Interviewer: A methionine at the end of a helix lies at the heart of this site. The target is a phage ABA sandwich domain-containing protein from Desulfovibrio piger, or possibly one domain of it, and the binder is an antibody Fv, numbered sequentially along each chain.

Target: MATQDAFKNEMSEENLVDAGLAAIFGWTDIEQTDFGAVVGKSPETCCTENIPRPSKNIASFHTLLKRAVKERKLNIRLAWDDGFFVQADDGVYVATDTEQSLLKAGASAIHAVLSMYDDVPAAQNTEHTENGEEL

Starting antibody: VH: EVQLVESGGGLVQPGGSLRLSCAASGYTSILRYIHWVRQAPGKGLEWVARVYPLKNNESYNQKFKGRFTLSVDNSKNTAYLQMNSLRAEDTAVYYCARNLLNWWGQGTLVTVSS VL: DIQMTQSPSSLSASVGDRVTITCRSSQSILSSNGRNLLHWYQQKPGKAPKLLIYTASNLASGVPSRFSGSGSGTDFTLTISSLQPEDFATYFCSQVYTLPYTFGQGTKVEIK

Computed backbone of the complex, before any changes:
């Protein structure tokens, strides 16, 4: 049996995907509340808020898709064949998912590609413009 | 702060088995790719395997075909490397790393010797 | 598999010197979205590798600006503009373009 704390805080697959995407886009202190909400510290407001839920909410999914295509240059392909098939492709890595929910399939496929690169904060790169030229 | 902690290394005889663990912590460790990379004493680095934990999507260096198996426990944010049929040439420090080999743990030593 | 060849295998240099290490891949590692999927690492004795440069030319967090990377396709260069005593280490390149990921054999940098 895992620890009692681990079981109390176990997230569903949808919560894990959405939490992972939130972290990729700069959210911190992400946790699931006792009532099942997933919250974190917003990179924009610096306040604790519900994270975006692209696996569950169409407006959040549209925002994710826009960022994936425009900022991260992903190619996204959608199909239906006894389920929603989504393919995300960054020119090197290709991830697919098939689910009965388009939003879940899309969030999962996009997360799988984006999580390859998520260890380098963009904020430190912009901060070091002066430090890259500091001497 | 992101931390990767390897454990499970030790001394084992040829033909034996060990299971290594890579536990990840921190908010940025949710649903991330985990790799194993090894380094024999005085030698270079060799990629062993990768897993995407959400779908248990595993990839292996063909050099280790059939002897090494990855698994994941998402509730603990931990990946495991099961190493079987160990040989002297498997003696190395085994590192876990995340994403595209961006963050590395400190490694765990596996010594295969009679 | 993509083979990664570093040059030189070792070098000795003085504090303040400009140091250049090269890495060649056996095939192009430039992705279709314009990224060169080549990382540079520093490894000190008894320590894990530390990322210096990601995707050929991007400086990793906390890495001093004297480190830089350049190159594209198959030919890549790590440059240390003014070598410091703490830069004694072995340096590795790695392609992260296709499985299995592979590493150069390493370049040991010694301070005279």
């Amino acid at each position: 049996m895992a620890t009692q704390d681990a079981f109390k805080n176990e997230m569903s697959e949808e919560n894990l995907v959405d939490a992972g995407l939130a972290a990729i886009f700069g959210w911190t202190d992400i946790e699931q509340t006792d009532f099942g909400a997933v919250v974190g510290k917003s990179p924009e407001t610096c306040c604790t808020e519900n994270i975006p839920r692209p696996s569950k909410n169409i407006a959040s999914f549209h925002t994710l898709l826009k960022r994936a295509v425009k900022e991260r240059k992903l190619n996204i392909r959608l199909a239906w064949d006894d389920g929603f098939f989504v393919q995300a492709d960054d020119g090197v890595y290709v991830a697919t998912d098939t689910e009965q929910s388009l939003l879940k399939a899309g969030a999962s496929a996009i997360h799988a590609v984006l999580s390859m690169y998520d260890d380098v904060p963009a904020a430190q790169n912009t901060e070091h413009t002066e430090n890259g030229e500091e001497l | 702060e992101v931390q990767l902690v390897e454990s499970g290394g030790g001394l084992v005889q040829p033909g034996g088995s060990l299971r290594l663990s890579c536990a990840a912590s921190g908010y940025t460790s949710i649903l991330r790719y985990i790799h194993w990379v090894r380094q024999a004493p005085g030698k270079g680095l060799e990629w062993v395997a990768r897993v995407y934990p959400l779908k248990n999507n595993e990839s292996y260096n063909q050099k280790f075909k059939g002897r090494f198996t990855l698994s994941v426990d998402n509730s603990k944010n931990t990946a495991y490397l099961q190493m079987n049929s160990l040989r002297a040439e498997d003696t190395a420090v085994y590192y876990c790393a995340r994403n595209l080999l961006n963050w590395w743990g400190q490694g765990t030593l596996v010594t295969v010797s009679s | 598999d993509i083979q990664m060849t570093q040059s030189p295998s070792s070098l000795s240099a003085s504090v303040g010197d400009r140091v250049t290490i090269t890495c060649r891949s056996s095939q192009s590692i430039l992705s279709s979205n314009g990224r060169n999927l080549l990382h540079w690492y520093q490894q000190k004795p008894g320590k894990a590798p530390k990322l210096l440069i990601y995707t050929a030319s991007n400086l990793a967090s906390g890495v001093p600006s004297r480190f830089s990377g350049s190159g594209s396709g198959t030919d890549f260069t790590l440059t240390i503009s003014s070598l410091q005593p703490e830069d004694f280490a072995t340096y590795f390149c790695s392609q992260v373009y296709t499985l299995p990921y592979t590493f150069g054999q390493g370049t040991k940098v010694e301070i005279k």

What surrounds that methionine?

Designer: The structures and binding outcomes here are all computer predictions, not measurements. The methionine, M116, is initially touched by heavy-chain Y33, R50, N99 and L100. The target's H111, A112 and S115 precede it, and a loop carrying Y117, D118 and D119 follows. The heavy chain also reaches the helix bearing E13, L16 and V17, while the light chain meets the stretch from D90 to Y93.

Interviewer: What does heavy-chain Y to H at position 27 do?

Designer: Predicted binding is about the same. Either ring rests against the target's T28, so the smaller one seems adequate. The pose shifts, with minor gains and losses elsewhere, and the starting design remains the current lead.

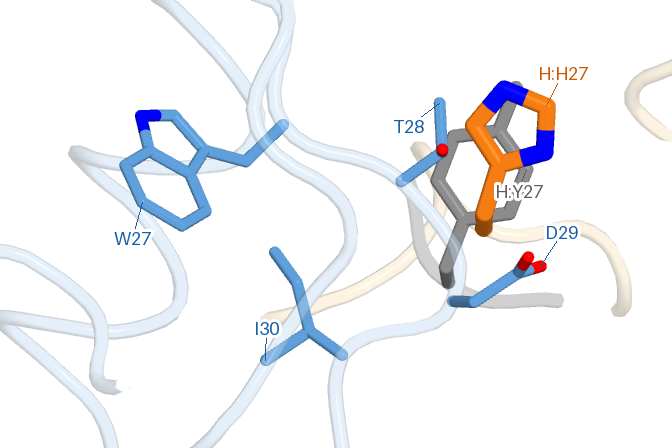
Heavy-chain Y to H at position 27 near target T28, with the old side chain gray, the new one orange and target residues blue. The close-ups each come from a single predicted structure, whose polar contacts are dashed; the text goes by what most predictions agree on, which may be fewer bonds.

Interviewer: And heavy-chain Y to L at position 33?

Designer: That mutant is predicted to bind far more weakly. This CDR-H1 tyrosine lies against the target's A112, S115 and M116 and hydrogen-bonds to the A112 backbone. With leucine, no reliable binding arrangement emerges. It lacks both the broad ring and the hydroxyl, and either could matter. Tyrosine stays.

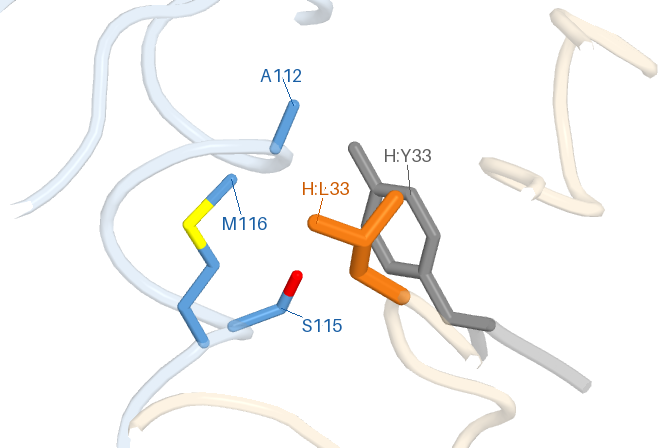
Heavy-chain Y to L at position 33, with target A112, S115 and M116.

Interviewer: What about heavy-chain L to V at position 31?

Designer: Expected affinity hardly changes. Leucine touches the target's L16 and H111, and its backbone hydrogen-bonds to H111. Valine keeps only L16, but the pose adjusts and heavy-chain L54 also reaches L16, perhaps compensating. The substitution is not kept.

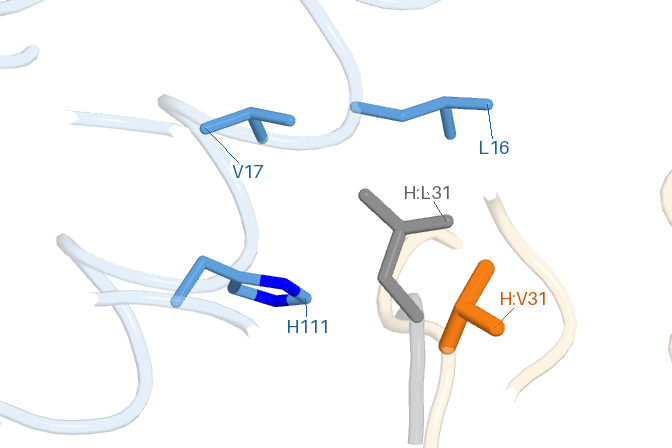
Heavy-chain L to V at position 31, with target L16, V17 and H111.

Interviewer: How does heavy-chain N to S at position 99 fare?

Designer: The modelled interface improves. In CDR-H3, asparagine leans on the target's M116, whereas serine meets Y117 and D118 and hydrogen-bonds to D118. A short hydroxyl side chain plausibly suits that acidic loop. The antibody also resettles, giving up some contacts while CDR-H1 gains the target's M11, G20 and I30, so the benefit may extend beyond one bond. This mutant becomes the current lead.

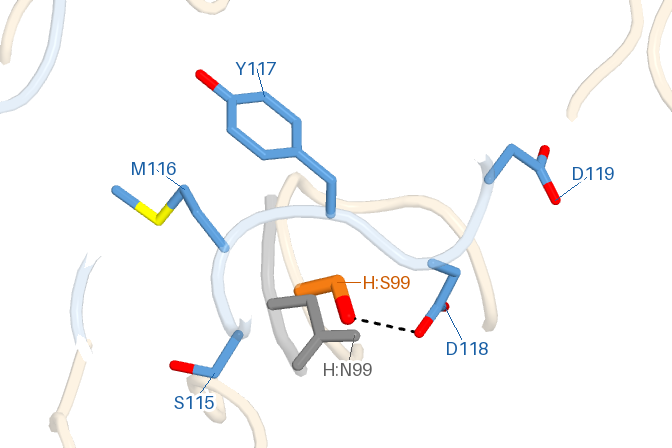
Heavy-chain N to S at position 99, with target S115 through D119.

Interviewer: On that background, what about heavy-chain R to S at position 98?

Designer: Predicted binding is weaker. In the current lead, this arginine forms a salt bridge with the target's D118. Serine hydrogen-bonds to D119 instead, and the shifted pose costs CDR-H1 some packing. Even a new salt bridge from heavy-chain R32 to D119 does not appear to make up the loss, so arginine stays.

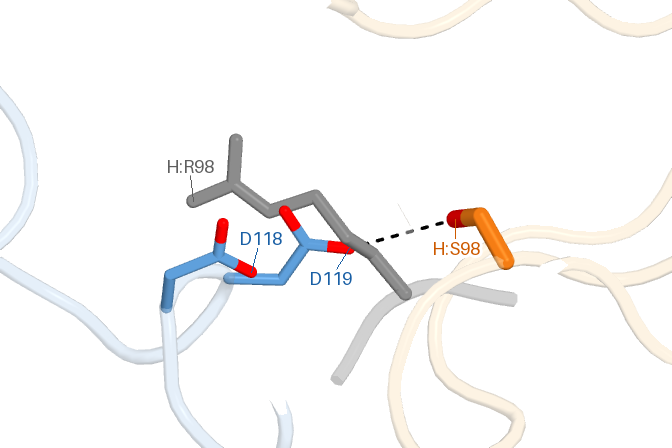
Heavy-chain R to S at position 98, with target D118 and D119.

Interviewer: What happens with heavy-chain L to Q at position 54?

Designer: It is expected to reduce affinity sharply. Glutamine touches the same target residues as this CDR-H2 leucine, L16, V17 and H111, so the local contacts alone don't explain it. A polar amide may be costly against that largely nonpolar patch. The pose also moves, and CDR-H1 loses the target's M11, A19 and I30. The current lead stands.

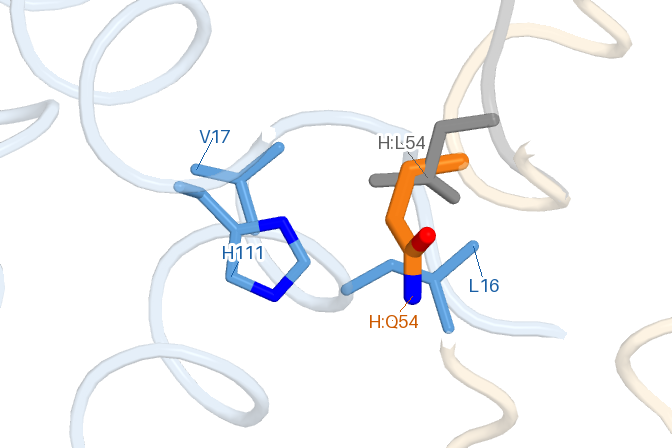
Heavy-chain L to Q at position 54, with target L16, V17 and H111.

Interviewer: And L to S at position 54 of the same chain?

Designer: The modelled interface deteriorates severely, leaving no dependable pose to inspect. Serine is small and polar, and probably cannot replace leucine's hydrophobic cover over the target's L16 and V17. It is set aside.

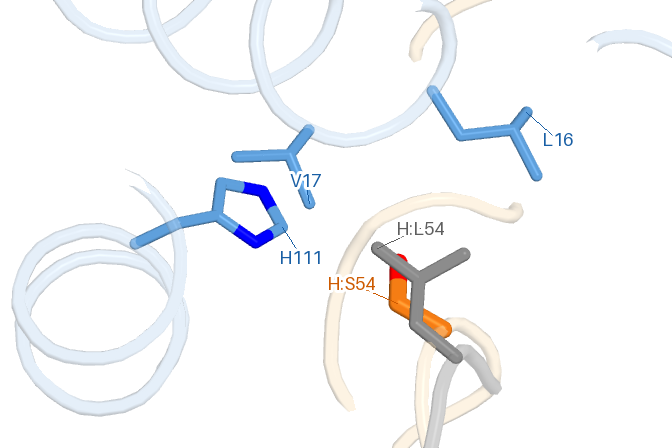
Heavy-chain L to S at position 54, with target L16, V17 and H111.

Interviewer: What comes of heavy-chain S to D at position 99?

Designer: Predicted binding is roughly level with the current lead. Aspartate still touches the target's D118, but loses serine's hydrogen bond and Y117 contact, and brings two negative charges together. That would normally be unfavorable. CDR-H1 trades contacts as the pose shifts, though this doesn't clearly explain the tolerance. Serine stays.

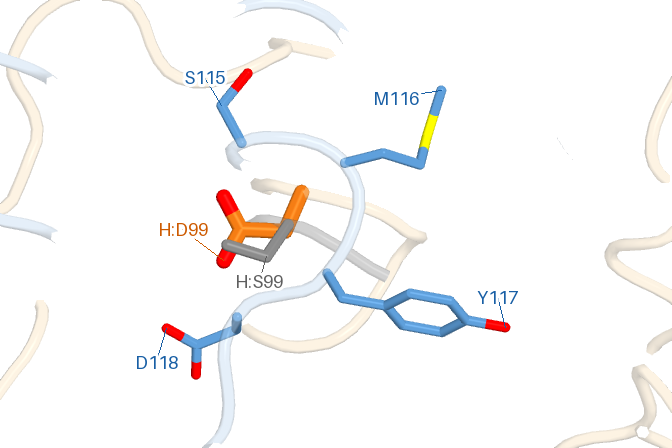
Heavy-chain S to D at position 99, with target S115 through D118.

Interviewer: How about light-chain R to Y at position 35?

Designer: The mutant is predicted to bind more weakly. This CDR-L1 arginine only grazes the target's D90, Y117 and Q124 in the current lead, and tyrosine finds no lasting partner. Losing a positive charge near D90 may matter, as may a shift that costs CDR-H1 some packing. We keep arginine.

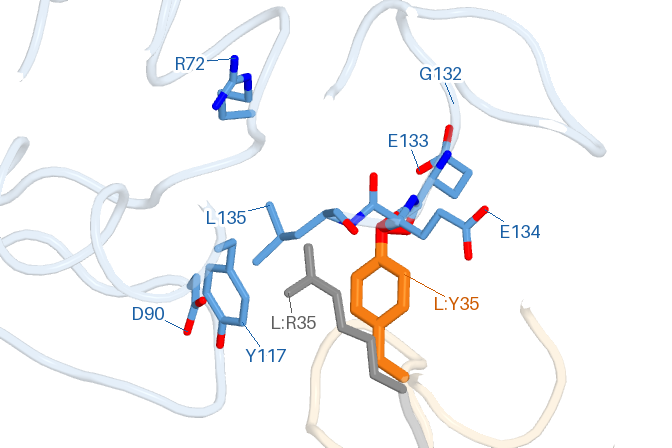
Light-chain R to Y at position 35, with target residues including D90 and Y117.

Interviewer: What does heavy-chain R to N at position 98 give?

Designer: This is expected to reduce affinity. Asparagine touches and hydrogen-bonds to the target's D119, but the D118 salt bridge is gone and CDR-H1 again loses contacts. Together with the serine result, that suggests a short neutral residue cannot replace arginine's reach and charge. The current lead is unchanged.

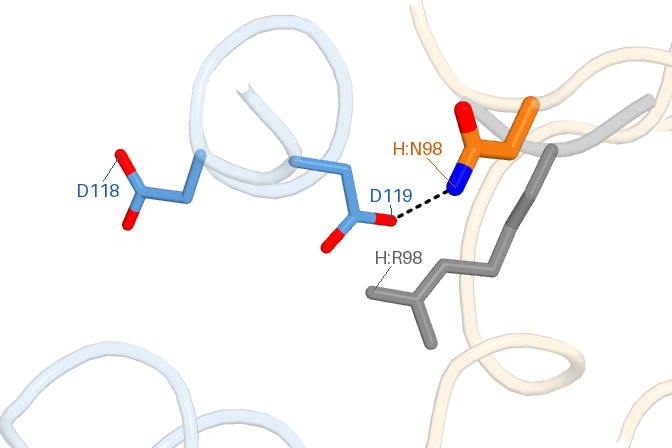
Heavy-chain R to N at position 98, with target D118 and D119.

Interviewer: And heavy-chain L to V at position 54?

Designer: Predicted binding is stronger. Valine keeps the target's L16, releases V17 and H111, and picks up E13. Neighboring heavy-chain K55 now also presses against E13, and light-chain R35 forms a salt bridge with the target's D90. Given glutamine and serine, I infer that this position favors a nonpolar side chain, with the compact valine fitting more comfortably than leucine. This becomes the current lead.

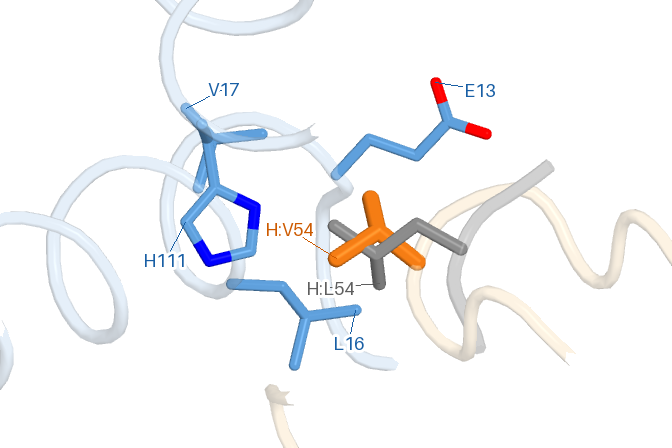
Heavy-chain L to V at position 54, with target E13, L16, V17 and H111.

Interviewer: What about heavy-chain S to R at position 99?

Designer: The modelled interface deteriorates drastically, and no trustworthy pose remains. Serine nestles against the target's Y117 and D118, here hydrogen-bonding to both the Y117 backbone and D118. Arginine's charge might seem to suit the acidic loop, but it is probably too long for a spot that accommodates serine, asparagine and aspartate. Serine is retained.

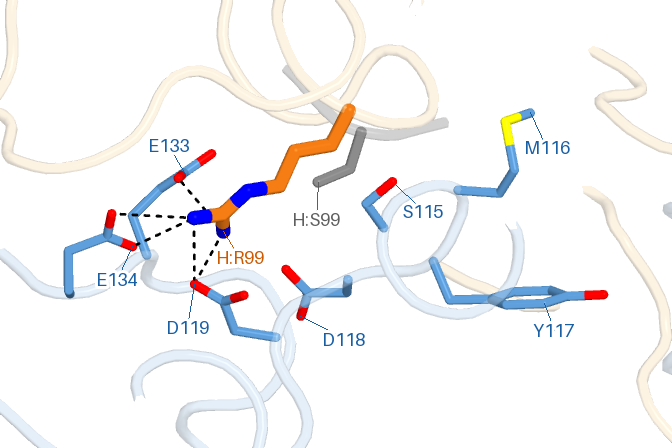
Heavy-chain S to R at position 99, with target residues including M116, Y117, D118 and D119.

Interviewer: How does light-chain L to Y at position 37 turn out?

Designer: It is expected to enhance affinity. This CDR-L1 leucine touches only the target's V92. Tyrosine keeps that contact and extends to Y117, both packing against it and hydrogen-bonding to it. Linking the two target loops apparently outweighs the contacts that light-chain S32 and N33 lose with the target's G91. The mutant becomes the current lead.

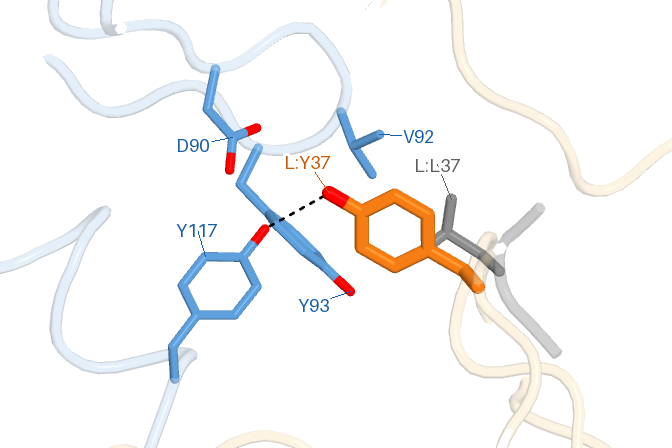
Light-chain L to Y at position 37, with target D90, V92, Y93 and Y117.

Interviewer: And heavy-chain T to P at position 28?

Designer: Expected affinity is essentially unchanged. Threonine sits against the target's A19, A23 and I30, while proline just brushes I30 in a shifted pose. Heavy-chain W103 also loses its packing against the target's D118. The contacts don't explain why this costs so little, and threonine stays.

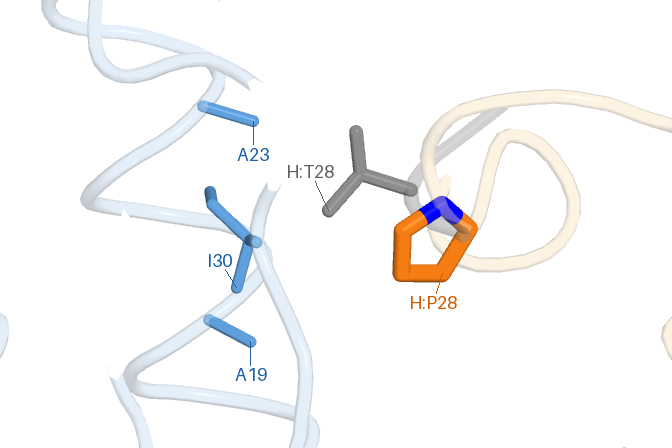
Heavy-chain T to P at position 28, with target A19, A23 and I30.

Interviewer: Which design is best overall?

Designer: The one combining heavy-chain N to S at position 99, heavy-chain L to V at position 54 and light-chain L to Y at position 37. It is predicted to bind far more tightly than the starting antibody, and its interface is modelled with confidence.

Final antibody: VH: EVQLVESGGGLVQPGGSLRLSCAASGYTSILRYIHWVRQAPGKGLEWVARVYPVKNNESYNQKFKGRFTLSVDNSKNTAYLQMNSLRAEDTAVYYCARSLLNWWGQGTLVTVSS VL: DIQMTQSPSSLSASVGDRVTITCRSSQSILSSNGRNYLHWYQQKPGKAPKLLIYTASNLASGVPSRFSGSGSGTDFTLTISSLQPEDFATYFCSQVYTLPYTFGQGTKVEIK

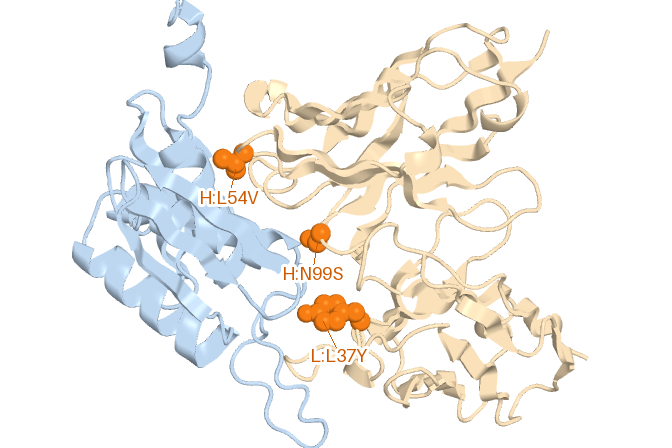
The whole final complex, with the target pale blue, the binder pale orange and side chains that differ from the start as orange spheres.

Interviewer: So what does this target want from a binder?

Designer: The predictions favor tyrosine at heavy-chain 33, covering the target's S115 and M116 and bonding to the A112 backbone. At the acidic loop, they favor arginine at heavy-chain 98 to pair with D118, and a short side chain at 99, with serine supplying a hydrogen bond. Heavy-chain 54 does best with a compact nonpolar residue beside the target's E13 and L16. On the light chain, they favor tyrosine at 37, spanning the target's V92 and Y117, and keeping arginine at 35.

Heavy-chain Y52 on the target's H111, L100 on M116, and K55 among the acidic E13, D97 and E99 also contribute contacts, although no substitution tests them. Heavy-chain 27, 28 and 31 each tolerate the one alternative tried. The predictions argue against leucine at heavy-chain 33, polar residues at 54, short neutral residues at 98 and a long side chain at 99, even when its charge complements the target.